# A minibinder against a bacterial NAD(P)-binding domain-containing protein

The binder covers a largely hydrophobic helix and its neighbouring loops on the target, a bacterial NAD(P)-binding domain-containing protein. All structures and binding effects here are computed predictions, not measurements.

Target sequence: MKALVLGASGATGKLVVQQLVKKKIKVRAVVRETAIIPGQISDDNSIEIIKGNINDFEIAKIKELVKDCDSVICCLGHNISLKGILGPPHKLVSNTVAKILEALQSGNQKSKFVLMSTTAYTNRKIEEVNTPGEKIIFSLLKILLPPHKDNMLAANHLVNKLSSETNIEWVAVRPDSLFDEDEVTEYEIHSKKIRSPIFNPGKTSRINVGHFMVELLTNDKLWHEWKHRTPVIYNKE

Starting binder, 79 residues in four helices and their loops: MSEKRRAALRDLINRFIDAWDEEDDDFDFADELDEYAEEVDGTGSPREAYLAGLRDLTDFLIEEFGMTEEEFWEMIRSR

Structure prediction before any mutation:
Amino acid sequence: MKALVLGASGATGKLVVQQLVKKKIKVRAVVRETAIIPGQISDDNSIEIIKGNINDFEIAKIKELVKDCDSVICCLGHNISLKGILGPPHKLVSNTVAKILEALQSGNQKSKFVLMSTTAYTNRKIEEVNTPGEKIIFSLLKILLPPHKDNMLAANHLVNKLSSETNIEWVAVRPDSLFDEDEVTEYEIHSKKIRSPIFNPGKTSRINVGHFMVELLTNDKLWHEWKHRTPVIYNKE
Amino acid sequence: MSEKRRAALRDLINRFIDAWDEEDDDFDFADELDEYAEEVDGTGSPREAYLAGLRDLTDFLIEEFGMTEEEFWEMIRSR
Repeated sequence: MKALVLGASGATGKLVVQQLVKKKIKVRAVVRETAIIPGQISDDNSIEIIKGNINDFEIAKIKELVKDCDSVICCLGHNISLKGILGPPHKLVSNTVAKILEALQSGNQKSKFVLMSTTAYTNRKIEEVNTPGEKIIFSLLKILLPPHKDNMLAANHLVNKLSSETNIEWVAVRPDSLFDEDEVTEYEIHSKKIRSPIFNPGKTSRINVGHFMVELLTNDKLWHEWKHRTPVIYNKE
Repeated sequence: MSEKRRAALRDLINRFIDAWDEEDDDFDFADELDEYAEEVDGTGSPREAYLAGLRDLTDFLIEEFGMTEEEFWEMIRSR
């Protein structure tokens, strides 16, 4: 098994890489040019580092990166600073997802794609509902925060635009309010949100998100349970 | 804020909710806000009208949700 990890130097992506390596899975990790790579990672023969801005990769490069990978885990996120708001195009995640899916579709083998999404995404295919207050706030977020709109477009591509006749199996994992912890702890997985992500958010540690994403790829029963779905993950309180 | 503005903001909010419920991909939330701002003020540049409309909408929502301004913007930033 070999996994391509996008956003591998990010807060969640690095935890995904660590947990894949612990399970003896080979990793191709795409990291930004400025990423600082620890010596323990650069010396590990199970990890191949690809430095570059994924948004600049042409489809031919993307096809090369996915060719020998059974699976792709996308942990791309936006820089939430003022520079991130005023900086380059705000379709980093959705454009990358589209290119990855195109590259995977050009192959004839079944591929697994795991997207780190968010509880701000509402899956209407399973009749997930919002209160009027949530609808207004989510509408406002699309106006005020272009990164939020980008994240919605990425999940929407999987749920509503990907052909049912594709060779791609996928899961879009939806954590609530992220925070950092040192250890994997107990967490709950639900098909629908059970808390308002606006008015009563739950918490999800980044290490638990990484754990669940790796478990999806390494446990066939778990994969068959959740493929083509958008599981919500909360830390147990 | 005047009752005329409040009524216009309630109408705008109801259009947002209706568009959300109908999954109207052509509905432009920013454009509707611009139209509101031009209707109730109509002075200044288009950018000034948009920012005034956004201020009106967020002030109205802060009041409707019973929040402080700080609580409202922290809620927005945490997403």

Each design adds one mutation to the current lead, the best-ranked sequence so far.

## The polar rim

Problem: Would p.Asp21Glu disrupt binding to the target?

Solution: Yes, predicted binding is severely disrupted. Binder Asp21, on helix 1, forms a salt bridge with target Lys135, whereas the mutant cannot be placed reliably. Glutamate keeps the charge, so its extra length may be the difficulty.

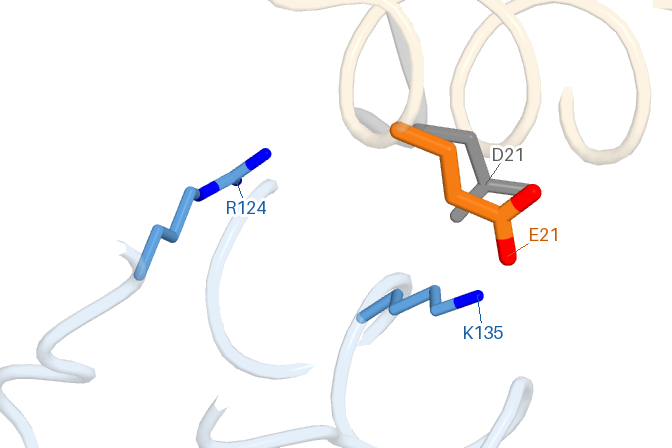
The p.Asp21Glu design is overlaid on the earlier pose near target Arg124 and Lys135, with the old side chain gray, the new orange and target residues blue. Only one of the repeated predictions is pictured each time, with dashes for its possible hydrogen bonds; the text goes by what most predictions agree on, which may be fewer bonds.

Problem: At a best estimate, does p.Arg79Gln strengthen, weaken or preserve binding?

Solution: It strengthens predicted binding, and this design becomes the current lead. The binder's terminal Arg79 pairs with target Asp176, hydrogen-bonds to Ser177 and rests against Leu141, Pro197 and Ile198. Glutamine stays against Leu141 and Ile198 but trades those polar links for a hydrogen bond to the Pro197 backbone. A shorter, neutral amide may suit this partly hydrophobic edge better.

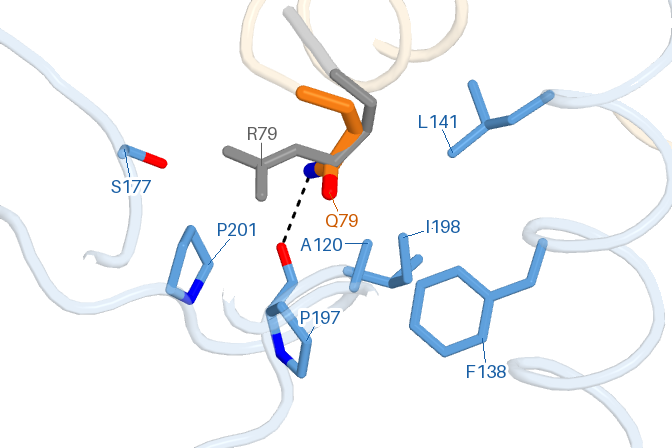
The p.Arg79Gln mutation is shown with target Leu141, Ser177, Pro197 and Ile198.

## The target helix and its flanks

Problem: Can the p.Leu61Glu design out-bind the current lead?

Solution: No, it is predicted to fall far short. Leu61, on binder helix 3, lies against target Ile136; with glutamate, no dependable complex emerges. Burying a charge against a hydrocarbon side chain is probably too costly.

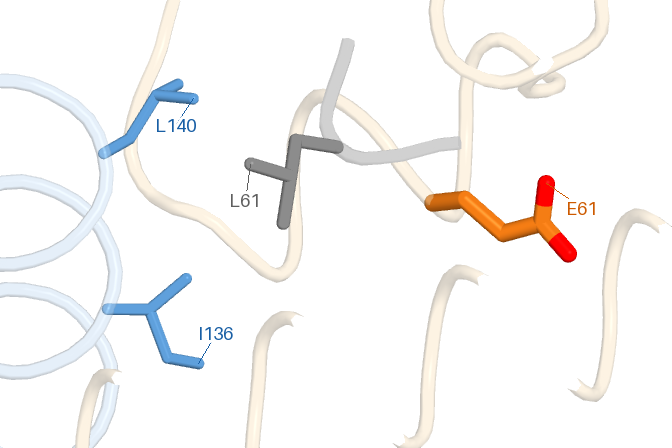
The p.Leu61Glu design is laid onto the earlier pose beside target Ile136 and Leu140.

Problem: Is p.Asp25Ser a gain, a loss or neutral for binding?

Solution: A large predicted loss. Asp25, in a binder loop, only grazes target Asn156, yet the serine design has no convincing binding mode. So faint a contact does not explain the result.

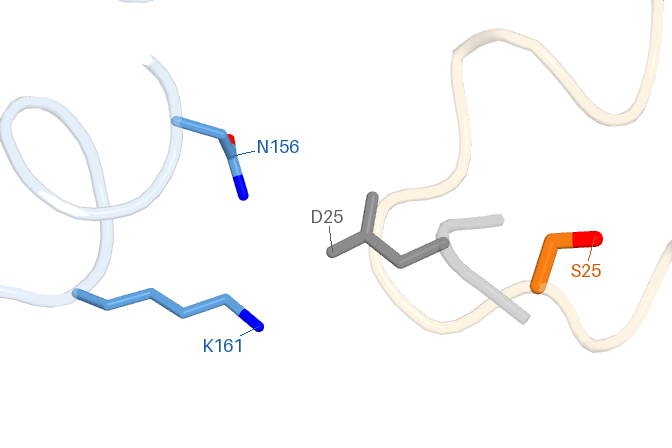
The p.Asp25Ser design is superimposed on the earlier pose near target Asn156 and Lys161.

Problem: Would you expect p.Ile13Trp to destabilise the complex?

Solution: Yes, strong destabilisation is expected. Ile13, on binder helix 1, nestles against target Ile136, while the mutant's placement is uncertain. The bulky indole may not fit between the helices.

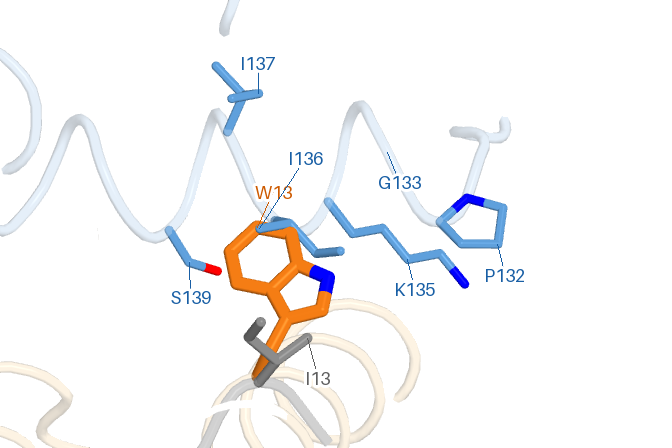
The p.Ile13Trp design is overlaid on the earlier pose by target Pro132, Lys135 and Ile136.

Problem: Does p.Tyr50Val retain, exceed or fall short of the current lead's binding?

Solution: It falls far short in the prediction. Tyr50, on binder helix 3, merely brushes target Ile143, and the valine design yields no trustworthy pose. The contact explains little, though a small, beta-branched residue might undermine the binder's own fold.

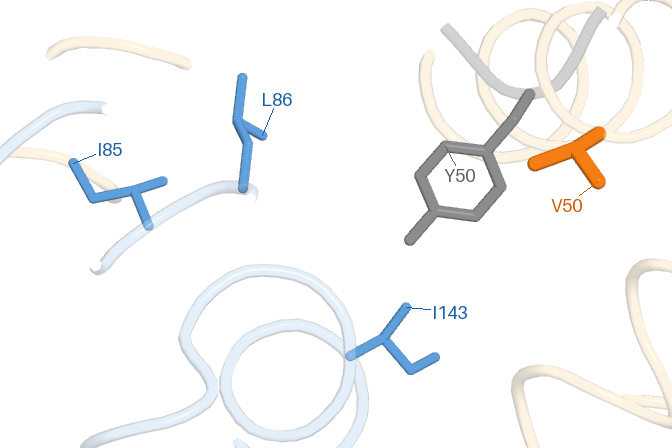
The p.Tyr50Val mutation appears with target Ile85, Leu86 and Ile143.

Problem: Would p.Trp20Val disrupt binding to the target?

Solution: Yes, modelled binding suffers greatly. Trp20, on binder helix 1, presses against target Arg124, Asn130, Lys135 and Phe138, and its backbone hydrogen-bonds to Arg124. With valine, the binder finds no reliable position, plausibly because so short a side chain cannot span this patch.

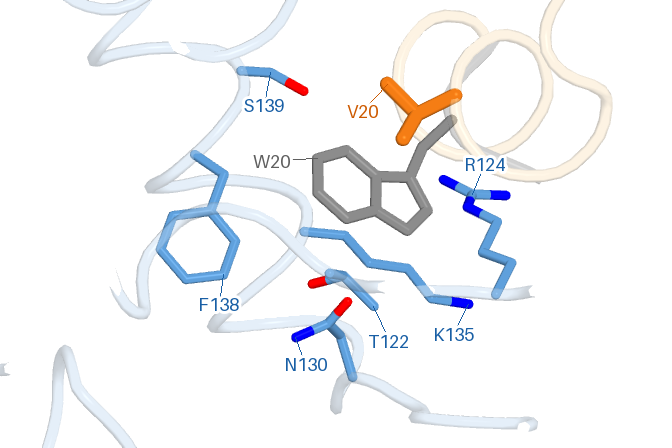
The p.Trp20Val design is laid onto the earlier pose among target Arg124, Asn130, Lys135 and Phe138.

## The outskirts along binder helix 3

Problem: What is your best estimate for p.Ala52Arg: stronger, weaker or preserved binding?

Solution: Stronger, by this prediction, and Arg52 joins Gln79 in the current lead. Neither alanine nor arginine keeps in touch with the target from this helix 3 position, so contacts do not account for the gain. Arginine might help by offsetting some of the binder's negative charge.

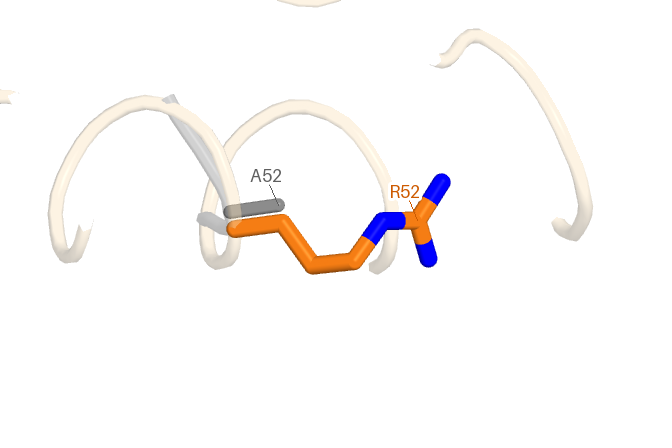
The p.Ala52Arg mutation is shown with no target residue near enough to draw.

Problem: Can the p.Arg47Leu design out-bind the current lead?

Solution: No, its computed binding falls far short. Arg47, on binder helix 3, makes only glancing contact with target Leu86, and the mutant cannot be positioned with confidence. Leucine might seem a natural partner there, and the contacts leave the loss unexplained.

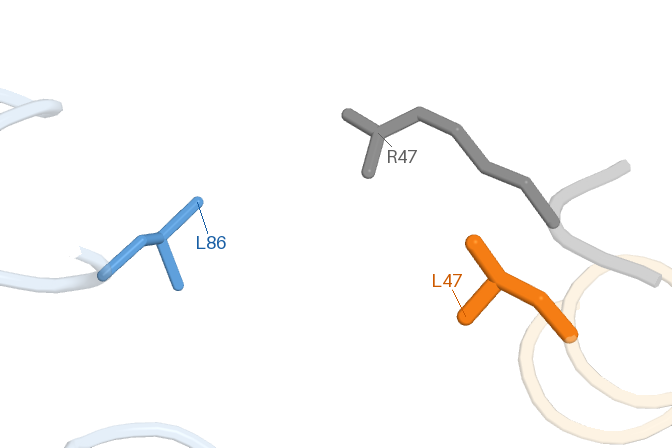
The p.Arg47Leu mutation appears beside target Leu86.

## The hydrophobic face and adjoining loops

Problem: Should p.Phe16Met be labelled a gain, a loss or neutral?

Solution: A predicted gain, so Met16 is carried forward. Phe16, on binder helix 1, leans on target Ser139 and Ile143, whereas methionine just skims Ile136, Ser139 and Leu140. Binder Phe29 also loses its packing with target Ser139 and Lys142, as does binder Phe72 with target Leu140. Lost contacts hardly explain a gain, but a flexible side chain may relieve crowding.

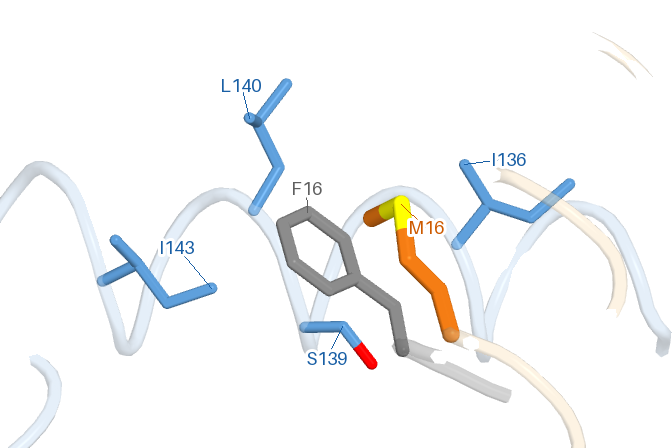
The p.Phe16Met mutation is shown with target Ile136, Ser139, Leu140 and Ile143.

Problem: Would you expect p.Trp20Ile to destabilise the complex?

Solution: Yes, the complex is predicted to be much less stable. Binder Ile20 keeps the backbone hydrogen bond to target Arg124 and still meets Lys135, but loses tryptophan's packing against Arg124 and Phe138. New contacts elsewhere, from binder Met16 and Phe29 to target Ser139 and from binder Phe65 to target Ile136, do not compensate. As with valine, hydrophobicity seems insufficient without a broad ring.

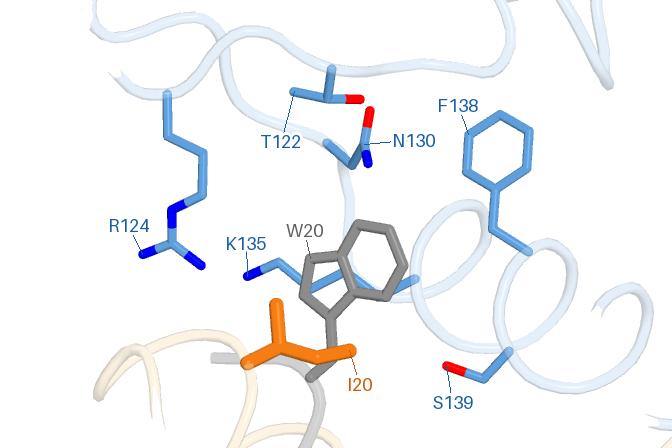
The p.Trp20Ile mutation appears among target Arg124, Lys135, Phe138 and Ser139.

Problem: Does p.Phe65Asn retain, exceed or fall short of the current lead's binding?

Solution: It falls short by a wide predicted margin. Phe65, on binder helix 3, covers target Gly133, Ile137 and Phe199, while the asparagine design has no credible placement. A small polar amide is probably a poor cover for this nonpolar patch.

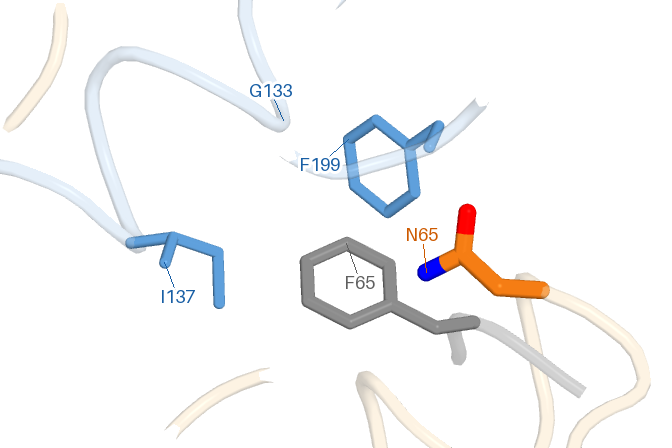
The p.Phe65Asn mutation is shown with target Gly133, Ile137 and Phe199.

Problem: Would p.Trp20His disrupt binding to the target?

Solution: Yes, predicted binding weakens. Binder His20 keeps the backbone bond to target Arg124, adds hydrogen bonds to Arg124 and Asn130, and sits against Asn130 and Lys135. However, tryptophan's packing with Arg124 and Phe138 disappears. The polar bonds seem to repay only part of what the smaller ring gives up.

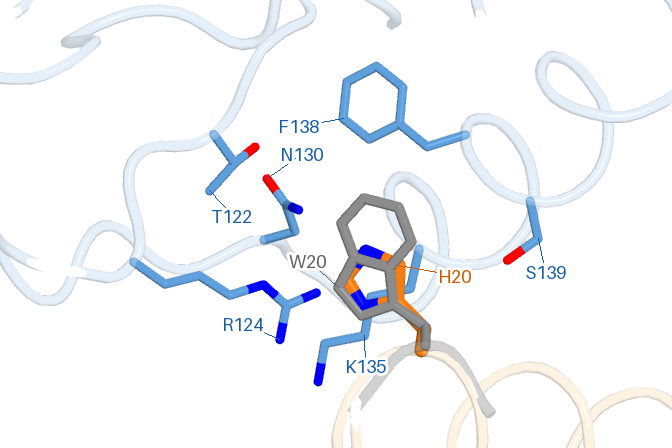
The p.Trp20His mutation appears with target Arg124, Asn130, Lys135 and Phe138.

Problem: By your best estimate, does p.Phe29Leu strengthen, weaken or preserve binding?

Solution: It strengthens modelled binding, and Leu29 enters the current lead. Phe29, on binder helix 2, contacts target Ile143; leucine holds that contact and also reaches Leu140. Its branched tip may mesh better with these aliphatic side chains than a flat ring does.

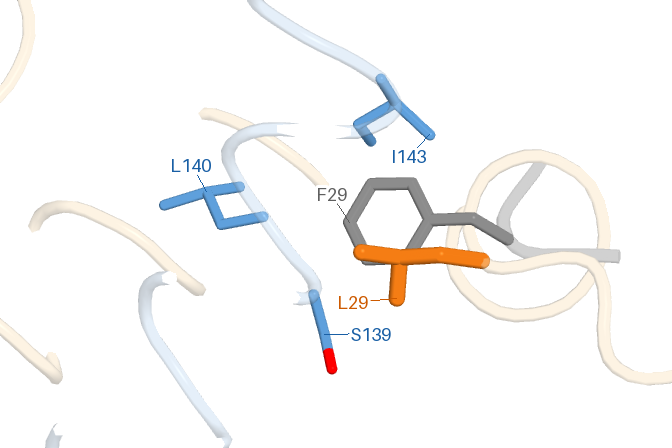
The p.Phe29Leu mutation is shown beside target Ser139, Leu140 and Ile143.

Problem: Can the p.Trp20Tyr design out-bind the current lead?

Solution: No, the prediction is roughly a tie, and tryptophan stays. In the current lead, binder Trp20 rests on target Thr122, Arg124, Asn130 and Lys135. Tyrosine preserves the backbone bond to Arg124, lies against Arg124, Lys135 and Phe138, and hydrogen-bonds to Thr122 and Asn130. A large aromatic side chain with a polar group appears to supply what valine, isoleucine and histidine cannot.

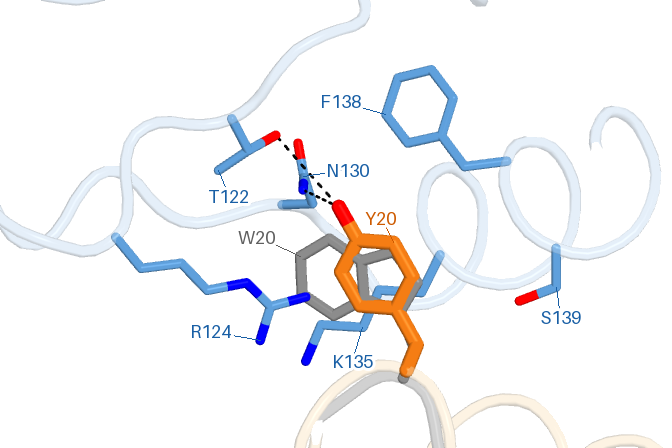
The p.Trp20Tyr mutation appears among target Thr122, Arg124, Asn130, Lys135 and Phe138.

## The whole interface

The best design overall is p.Phe16Met + p.Phe29Leu + p.Ala52Arg + p.Arg79Gln, which ranks far above the start in predicted binding.

Final sequence: MSEKRRAALRDLINRMIDAWDEEDDDFDLADELDEYAEEVDGTGSPREAYLRGLRDLTDFLIEEFGMTEEEFWEMIRSQ

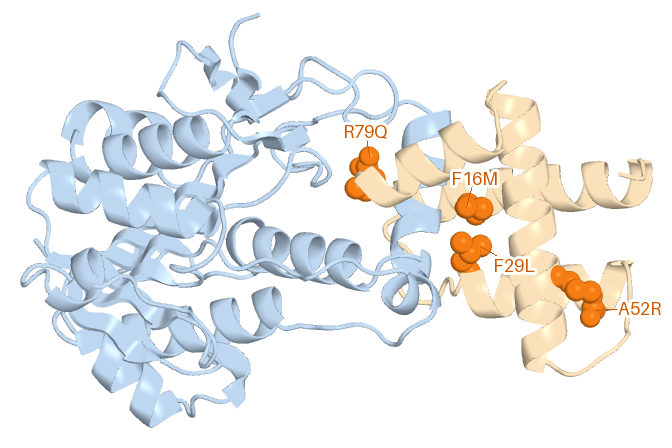
The final complex shows the target in pale blue and the binder in pale orange, with side chains that differ from the start as orange spheres.

The predictions favor a close-fitting nonpolar cover for the target helix. Binder Ile13, Met16 and Leu61 gather around target Ile136, binder Leu29 meets target Leu140 and Ile143, and binder Phe65 covers target Gly133, Ile137 and Phe199. Methionine at 16 and leucine at 29 are preferred to phenylalanine.

At the rim, they favor tryptophan or tyrosine at binder position 20, a short aspartate at 21 facing target Lys135, and glutamine at 79. Binder Asp25, Arg47, Tyr50 and Arg52 also outrank their tested alternatives despite little or no target contact, so peripheral positions cannot be assumed free to change. The predictions argue against great bulk at 13, a smaller ring or branched aliphatic side chain at 20, a longer acid at 21, a negative charge at 61 and a small polar residue at 65.